The target is the tRNA_anti-like protein from Flavobacteriaceae.

Target sequence: MNKTRIKILIFLLVISFGPYYIYQNVLYKDARDIDSEKSMLTITAENLEKEYASNPSQADSKYLNKTIEIEGIVSEVTDSSMVVDKKVFCKMNGKVKKTLLNKQINIKGRCIGYDDLFELAKFDQCSIQQN

Starting binder sequence: SMYEETRKIARALIVELFEKIMPLLRKYQKGEATPEELKELKKLVKELEDALDKYWDDPIMEREVFDIATEIAIKNGFPEEYVRRAAEETAN

In silico complex, binder last:
């Protein structure tokens, strides 16, 4: 597969919401430690994306700003992010090892919405969960 | 050479696509894109995907694509430090 295509798409995704996200979430968000929170539920990346694609506003009312555990296969890794099953973008709390590519994992993070342009659910403050 | 001619064609196409994408992506980022502009942006991103799948399959060309995207993004008002950091983190 052409890695350059995927890397460029992730780049466009990151620059398209990065400054807005930082402004909204750093300056005005509640002080939360997502890594210490219990997840509200566990859901597959595929099912989460399906809910968002079919009814974005209903999915937002259910998941937005909630701590969720996502399960699936790592489909892309960058220095600080992952994509799970090509459907969920996860901004990680720390550096990510490329050896995680193609591994089945569970990731806990905060849902920050769905990007209709890239057709990805977006999460931040993500950390890998054991089991 | 045939490789060099193919690279020139691909580069010209990539430049053209990024020049069209970045102003629309900036509007999208600001929440100012109309439904018609979002539809056009989706079309252009798909064309970019197809071009990258067809023409880019080596690391040297990948760096060039990121350099082109970075400079055109900065030209269109994306913050330089943020764009350069995003490119470094994503390319590696």
């Amino acid at each position: 597969m052409n890695k350059t295509r995927i890397k460029i798409l992730i780049f466009l995704l990151v620059i398209s919401f990065g400054p807005y996200y930082i402004y909204q979430n750093v300056l005005y968000k509640d002080a939360r430690d997502i890594d210490s929170e219990k997840s509200m539920l566990t859901i597959t990346a595929e099912n989460l994306e399906k809910e968002y694609a079919s009814n974005p506003s209903q999915a937002d009312s259910k998941y937005l700003n909630k701590t969720i555990e996502i399960e699936g296969i790592v489909s892309e890794v960058t220095d600080s992010s992952m994509v799970v099953d090509k459907k969920v973008f996860c901004k990680m709390n720390g550096k990510v090892k490329k050896t995680l590519l193609n591994k089945q994992i569970n990731i806990k993070g905060r849902c920050i919405g769905y990007d209709d342009l890239f057709e990805l659910a977006k999460f931040d403050q993500c950390s890998i969960q054991q089991n | 050479s045939m490789y060099e001619e193919t690279r020139k064609i691909a580069r010209a196409l990539i430049v053209e696509l990024f020049e069209k994408i970045m102003p629309l992506l900036r509007k999208y980022q600001k929440g100012e894109a109309t439904p018609e502009e979002l539809k056009e942006l989706k079309k252009l991103v798909k064309e970019l995907e197809d071009a990258l799948d067809k023409y880019w399959d080596d690391p040297i060309m990948e760096r060039e694509v990121f350099d082109i995207a970075t400079e055109i993004a900065i030209k269109n008002g994306f913050p330089e430090e943020y764009v350069r950091r995003a490119a470094e983190e994503t390319a590696n």

All structures and binding outcomes here are computed rather than measured.

## Round 1: L52N + F66W

What happens when the starting binder, our first template, takes L52N + F66W?

Prediction: Computed binding is essentially unchanged, so the template stays. In the binder's third helix, Trp66 touches target Lys7, Ile8 and Phe11 just as phenylalanine did, suggesting room for either ring. In its second helix, polar Asn52 keeps target Arg5 but gives up leucine's contact with Ile8 and backbone hydrogen bond to Asn2.

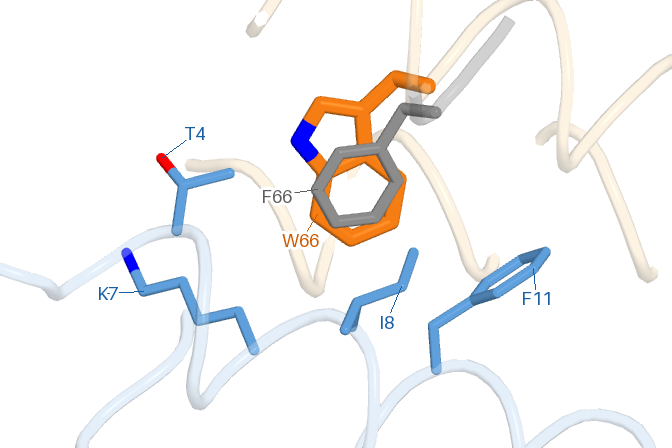
F66W beside target Thr4, Lys7, Ile8 and Phe11, with the old side chain gray, the new one orange and target residues blue. Throughout, dashed lines are the polar contacts of just the one model drawn; some don't hold up in repeat predictions, and the text doesn't count them.

## Round 2: L52N + E88N + E89K + T90M

How does L52N + E88N + E89K + T90M fare?

Prediction: Binding is predicted to be far weaker, with no reliable placement of the binder. In the template's fourth helix, Glu89 forms a salt bridge with target Lys91, Thr90 rests against target Lys7, Ile10 and Phe11, and Glu88 has no stable partner. Charge reversal at 89 or crowding at 90 could be responsible, though neither is tested alone.

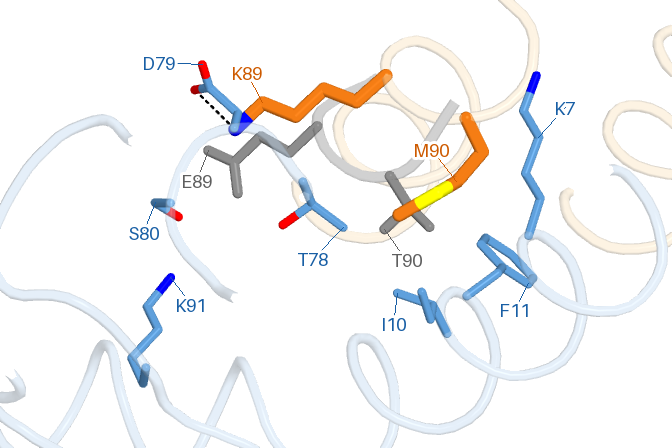
T90M and E89K near target Lys7, Ile10, Phe11, Asp79 and Lys91.

## Round 3: L41R + L52F + A69G + E88M

What follows from L41R + L52F + A69G + E88M?

Prediction: The binder is much less likely to bind, by the model, and its position is uncertain. Three mutations alter nonpolar contacts: binder Leu41 with target Leu117, Leu52 with target Ile8, and Ala69 with target Phe11. Arginine brings charge to a greasy spot and glycine can loosen a helix, but their effects cannot be separated.

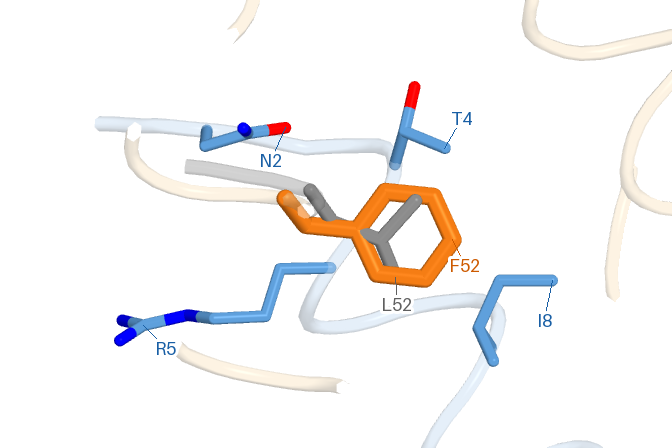
L52F beside target Asn2, Thr4, Arg5 and Ile8.

## Round 4: K42F + L52T + A87I + E89L

Does K42F + L52T + A87I + E89L change the outlook?

Prediction: Computed binding goes down sharply, leaving no trustworthy complex. In the template, Lys42 lies against target Leu117 and little Ala87 against target Phe11, where larger replacements may not fit. Leu89 cannot form the salt bridge to target Lys91, and branched Thr52 suits a helix less well than leucine. Any of these might contribute.

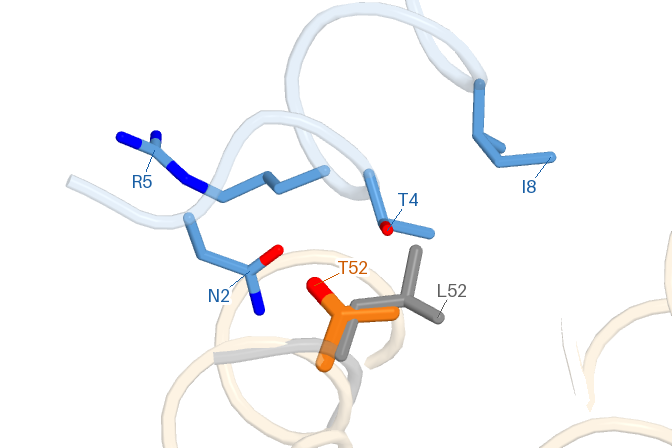
L52T overlaid on the template's pose, near target Asn2, Thr4, Arg5 and Ile8.

## Round 5: K42R + L48F + A69P + A91M

What does the model make of K42R + L48F + A69P + A91M?

Prediction: The set is predicted to be deleterious. Binder Arg42 adds a salt bridge to target Glu119, Phe48 touches target Ile8 more firmly, and Met91 keeps a backbone bond to target Lys7. However, binder position 69 shifts from target Phe11 to Ile8, and binder Glu49 loses its salt bridge to target Arg5. Proline may distort the third helix.

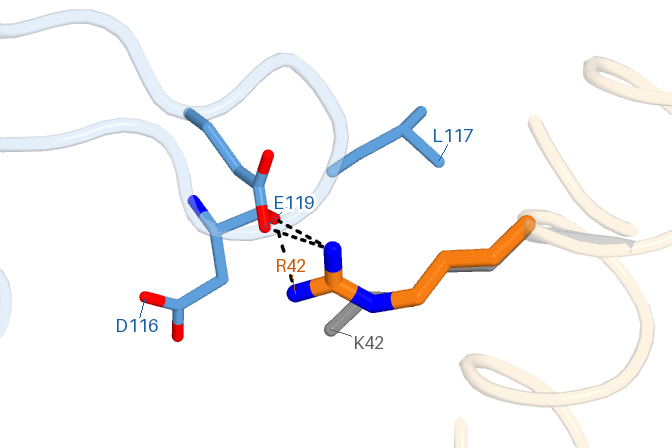
K42R with target Asp116, Leu117 and Glu119.

## Round 6: E88Q

What does E88Q do by itself?

Prediction: The mutation is predicted to be neutral and is not kept. Neither glutamate nor glutamine at this fourth-helix position holds a lasting contact with the target, which probably explains why the charge is dispensable.

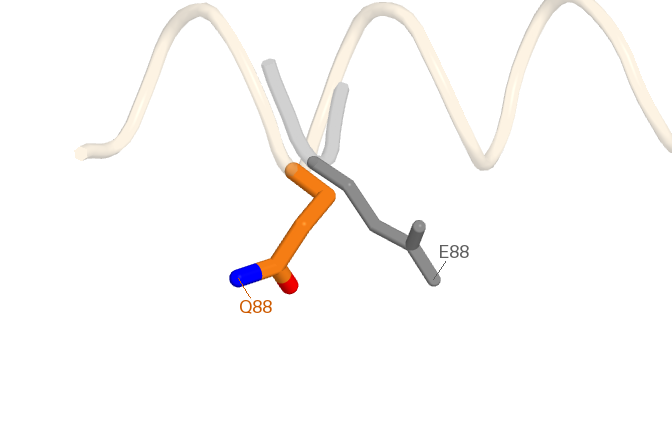
E88Q, with no target residue close enough to draw.

## Round 7: Y28M + F78Y + A91S + N92Q

How does the binder respond to Y28M + F78Y + A91S + N92Q?

Prediction: Predicted binding is greatly reduced, and no dependable arrangement emerges. Methionine cannot reproduce the hydrogen bond from binder Tyr28 to target Asp115, while Tyr78 brings a hydroxyl to a loop position that touched nonpolar target Ile15. The binder's last two residues had backbone bonds to target Lys7 and Lys98. No single cause can be identified.

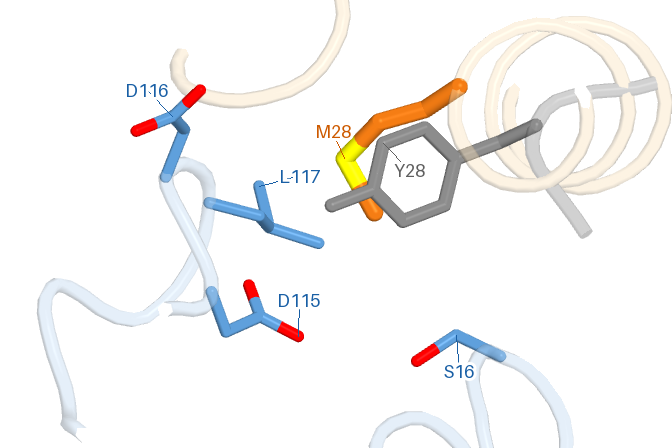
Y28M near target Ser16, Asp115, Asp116 and Leu117.

## Round 8: V45L

What comes of V45L in the binder's second helix?

Prediction: Computed binding holds level, and the template stays. Valine only grazes target Leu9 and Leu117, whereas the longer leucine settles against Leu117 and Phe118. Meanwhile binder Tyr82 loses touch with target Pro19 and Ile22, so the changes may offset each other.

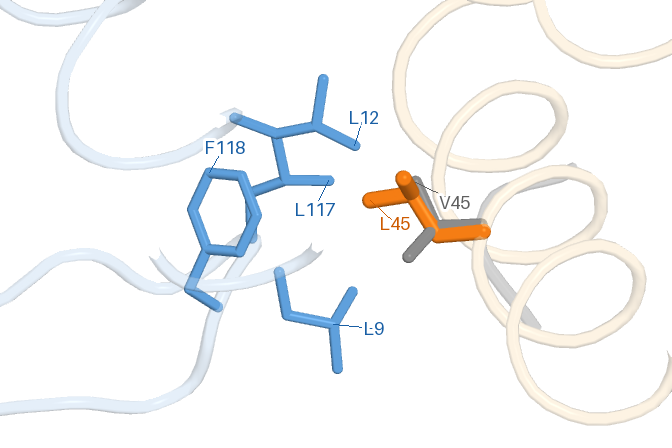
V45L among target Leu9, Leu12, Leu117 and Phe118.

## Round 9: P79D + A86Q

Where does P79D + A86Q take the design?

Prediction: Predicted binding is stronger, and this becomes the template. Binder Ala86 touched only target Phe11, but Gln86 also reaches Val14 and Ile15 and hydrogen-bonds to Lys91. Glutamine plausibly suits this spot by laying its carbon chain along the target helix while offering a polar tip. In the binder's loop, Asp79 gives up proline's contact with target Pro19. Neither mutation is tested alone.

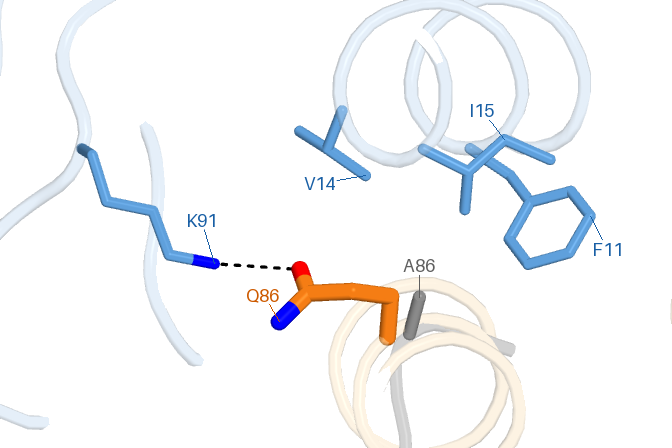
A86Q with target Phe11, Val14, Ile15 and Lys91.

## Round 10: Y28R

What is the effect of Y28R in the binder's first helix?

Prediction: Predicted binding is unchanged, so the mutation is set aside. Tyrosine hydrogen-bonded to target Asp115 and the backbone of Leu117. Arginine instead forms salt bridges with Asp115 and Asp116 and still touches Leu117, although binder Leu38 no longer does. The trade appears to be even.

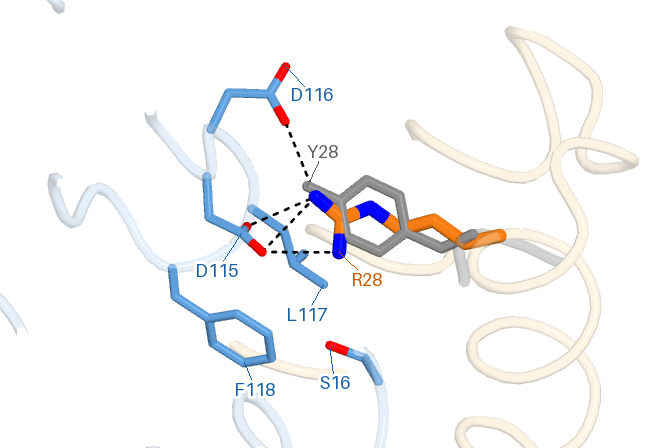
Y28R alone, facing target Asp115, Asp116 and Leu117.

## Round 11: T6I + Y28R + E62K + I72T

And what of T6I + Y28R + E62K + I72T?

Prediction: The design is more likely to bind, by the model, and all four mutations enter the template. Binder Arg28 again pairs with target Asp115 and Asp116, but it was neutral alone. Binder positions 6 and 72 have no persistent target contact. Binder Lys62 still touches target Thr4, yet replaces a salt bridge to target Lys7 with a nearby like charge. The contacts do not explain the gain.

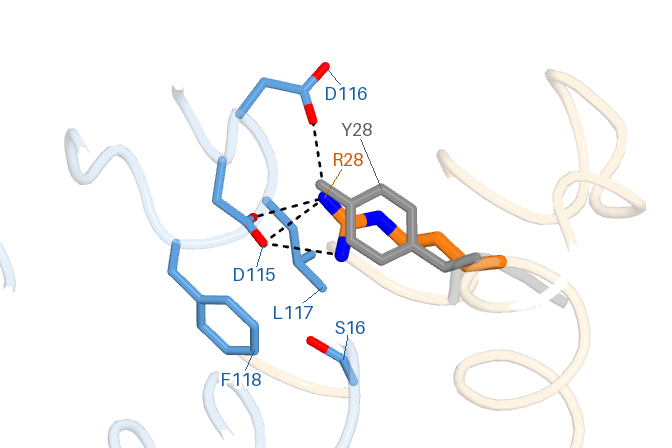
Y28R beside target Asp115, Asp116, Leu117 and Phe118.

## Round 12: M61F

Does M61F in the binder's third helix matter?

Prediction: Computed binding stays about where it was, as does the template. Neither methionine nor phenylalanine engages the target consistently, so the ring seems to offer the interface little. A backbone bond appears between binder Leu52 and target Asn2, without evident benefit.

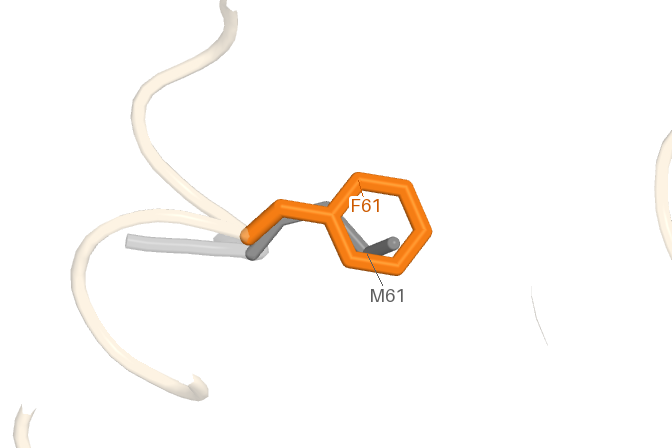
M61F, with no target residue within drawing range.

## Round 13: V83T

How is V83T received in the binder's fourth helix?

Prediction: The change is predicted to be neutral and is not carried forward. Threonine has nearly valine's shape and keeps the contact with target Phe11, suggesting that fit matters more here than a fully nonpolar side chain.

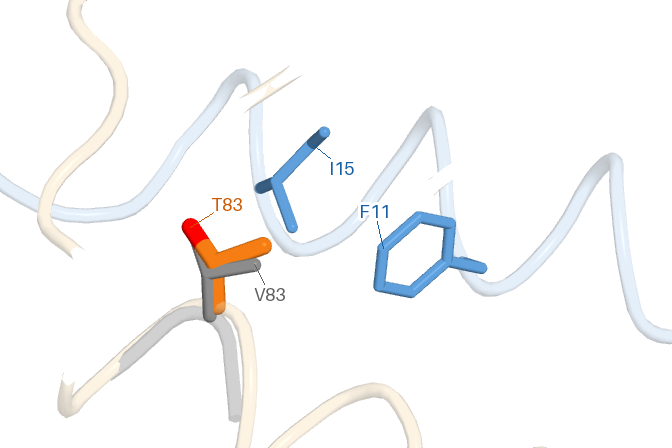
V83T next to target Phe11 and Ile15.

## Round 14: W56F + M61F

What results from W56F + M61F?

Prediction: Predicted binding is far weaker, and the model cannot place the binder with assurance. M61F alone was neutral, which points to W56F or the pairing. Binder Trp56 sits in a loop and has a backbone hydrogen bond with target Thr4. Phenylalanine has the same backbone, so the larger ring may be needed to hold the loop in shape.

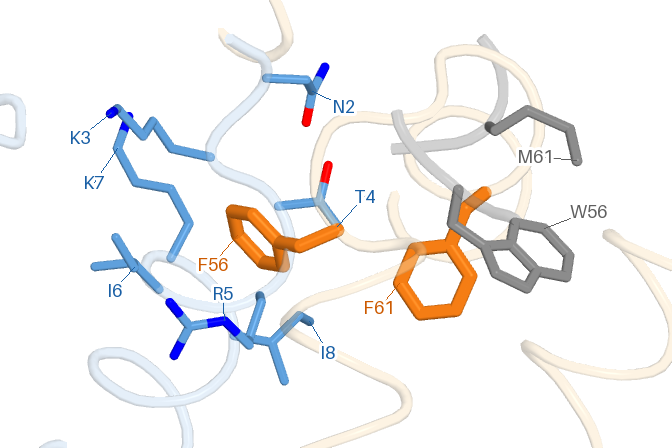
W56F and M61F overlaid on the template's pose, near target Asn2 through Ile8.

## Round 15: Q29R + K62M + Q86E + T90I

What happens with Q29R + K62M + Q86E + T90I?

Prediction: Computed binding goes down. Binder Glu86 keeps target Val14 but loses glutamine's contact with Phe11 and bond to Lys91. Binder Arg29 loses target Pro19 and the bond to the Ser16 backbone. Binder Met62 removes the like charge near target Lys7, and Ile90 gains a backbone bond to that residue. The losses may outweigh these gains.

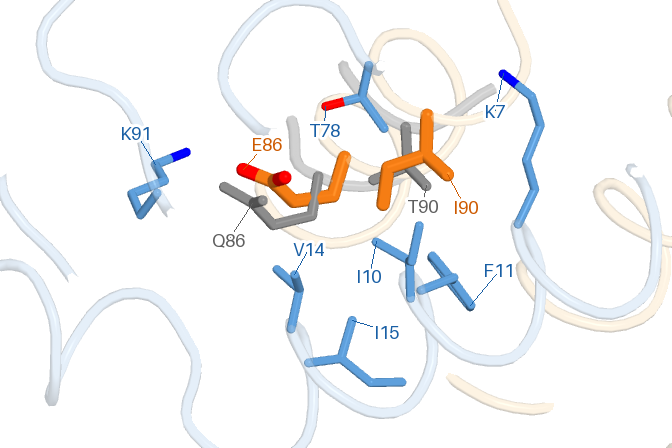
T90I and Q86E near target Lys7, Ile10, Phe11, Val14 and Lys91.

## Round 16: Q29F + Y82D

How does Q29F + Y82D turn out?

Prediction: The pair is predicted to be strongly deleterious, and the binder shifts on the target. Binder Gln29 and Tyr82 hydrogen-bonded to the target backbone along Val14 to Ser16, and Tyr82 also covered Val14, Ile15 and Gly18. Phe29 merely touches target Ser16, and Asp82 disengages. Binder Phe66 also loses target Phe11, suggesting that the two original residues help position the whole binder.

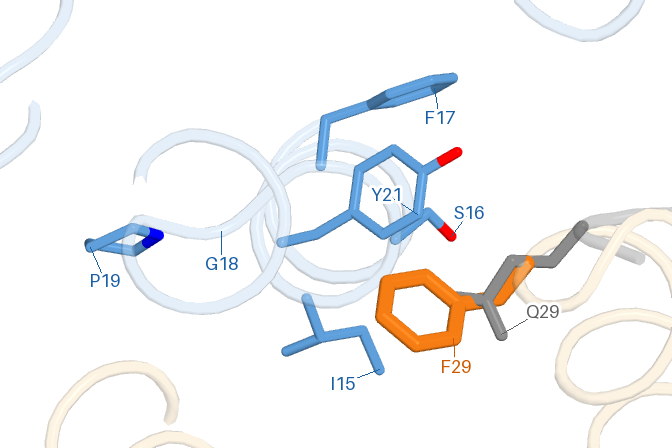
Q29F near target Ile15, Ser16, Gly18 and Pro19.

## Round 17: R28Y + T90I

What does R28Y + T90I bring?

Prediction: Predicted binding is reduced. Binder Tyr28 exchanges the salt bridges to target Asp115 and Asp116 for a hydrogen bond to Asp115. Binder Ile90 keeps threonine's partners and adds target Val14 and Thr78, so wider contact is no guarantee. T90I also featured in round 15, making it a suspect, though arginine at 28 may matter more in this template.

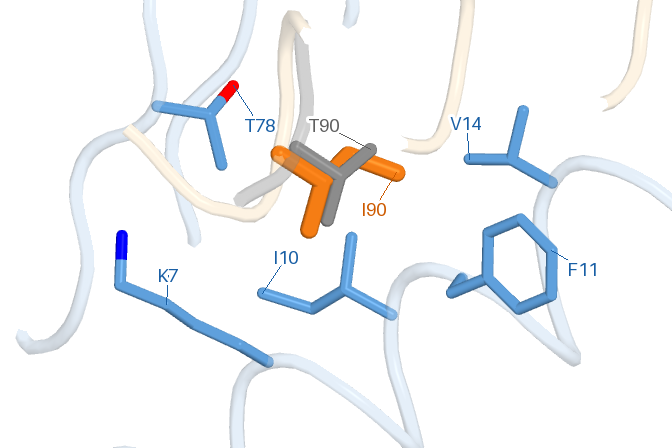
T90I among target Lys7, Ile10, Phe11, Val14 and Thr78.

## Round 18: L13E

What about L13E in the binder's first helix?

Prediction: Predicted binding is improved, and the mutation joins the template. Neither side chain maintains contact with the target. The backbone bond between binder Leu52 and target Asn2 appears, but it also did in neutral rounds, so the contacts offer no explanation. Glutamate might act indirectly through the binder's fold or overall charge.

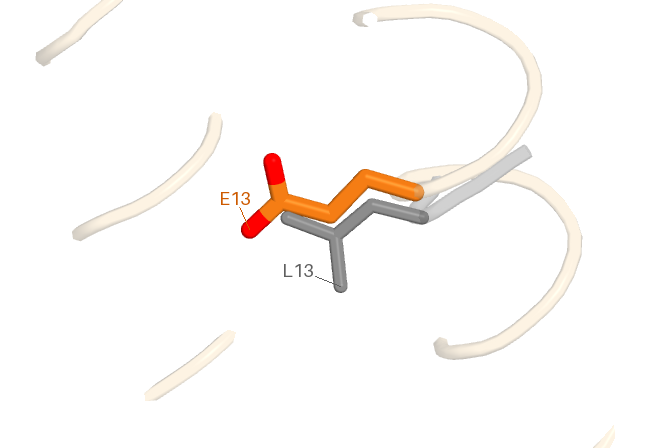
L13E, with no target residue near enough to show.

## Round 19: F18M + E88D

How does the template respond to F18M + E88D?

Prediction: The variant is less likely to bind, by the model, and is not kept. Binder Phe18 rests against target Ile8, which flexible methionine only brushes. Binder position 88 skims target Asp79 with either acid and tolerated glutamine earlier, so the lost ring is the likelier cause.

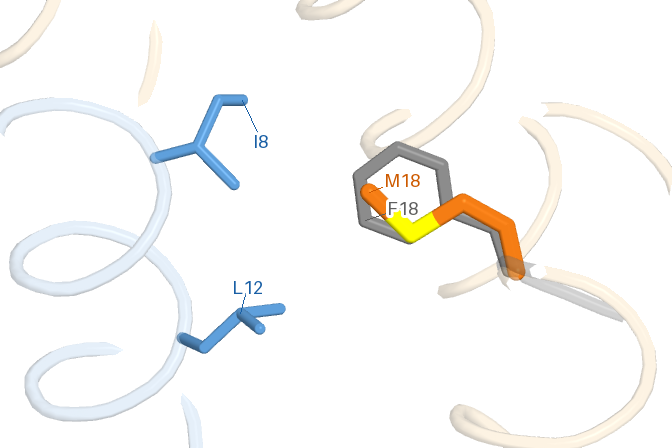
F18M beside target Ile8 and Leu12.

## What the target asks of a binder

The best design is the template from round 18, carrying T6I + L13E + Y28R + E62K + I72T + P79D + A86Q. Its predicted binding is far stronger than the starting binder's, and the model is confident of its interface.

Final sequence: SMYEEIRKIARAEIVELFEKIMPLLRKRQKGEATPEELKELKKLVKELEDALDKYWDDPIMKREVFDIATETAIKNGFDEEYVRRQAEETAN

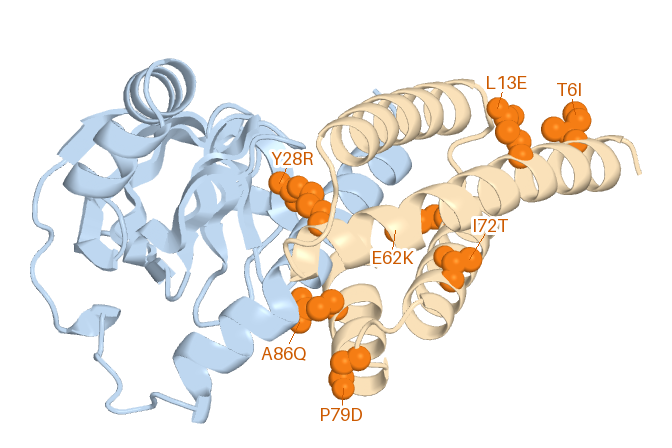
The final complex, with the target pale blue, the binder pale orange and side chains that differ from the start as orange spheres.

The predictions favor a largely nonpolar cradle for the target helix bearing Ile8, Phe11, Leu12 and Ile15. Binder Phe18, Met22, Leu25, Leu52, Val65, Phe66 and Phe78 supply it, with small residues at 69, 83, 87 and 90 around target Phe11. Binder Gln29 and Tyr82 hydrogen-bond to that helix's backbone, and Gln86 lies along its side.

At the edges, the model favors complementary partners: binder Asp53 for target Arg5, Glu89 for target Lys91, and arginine at 28 for target Asp115 and Asp116, where tyrosine also served earlier. Binder Leu41 and Lys42 cover target Leu117.

The predictions argue against replacing binder Phe18, Trp56, Gln29 or Tyr82, placing glycine or proline at 69, enlarging 87 or 90, and removing the acid at 89. These warnings come from combined mutations, so each is tentative. Extra contacts alone do not ensure stronger predicted binding, and positions away from the interface can matter too.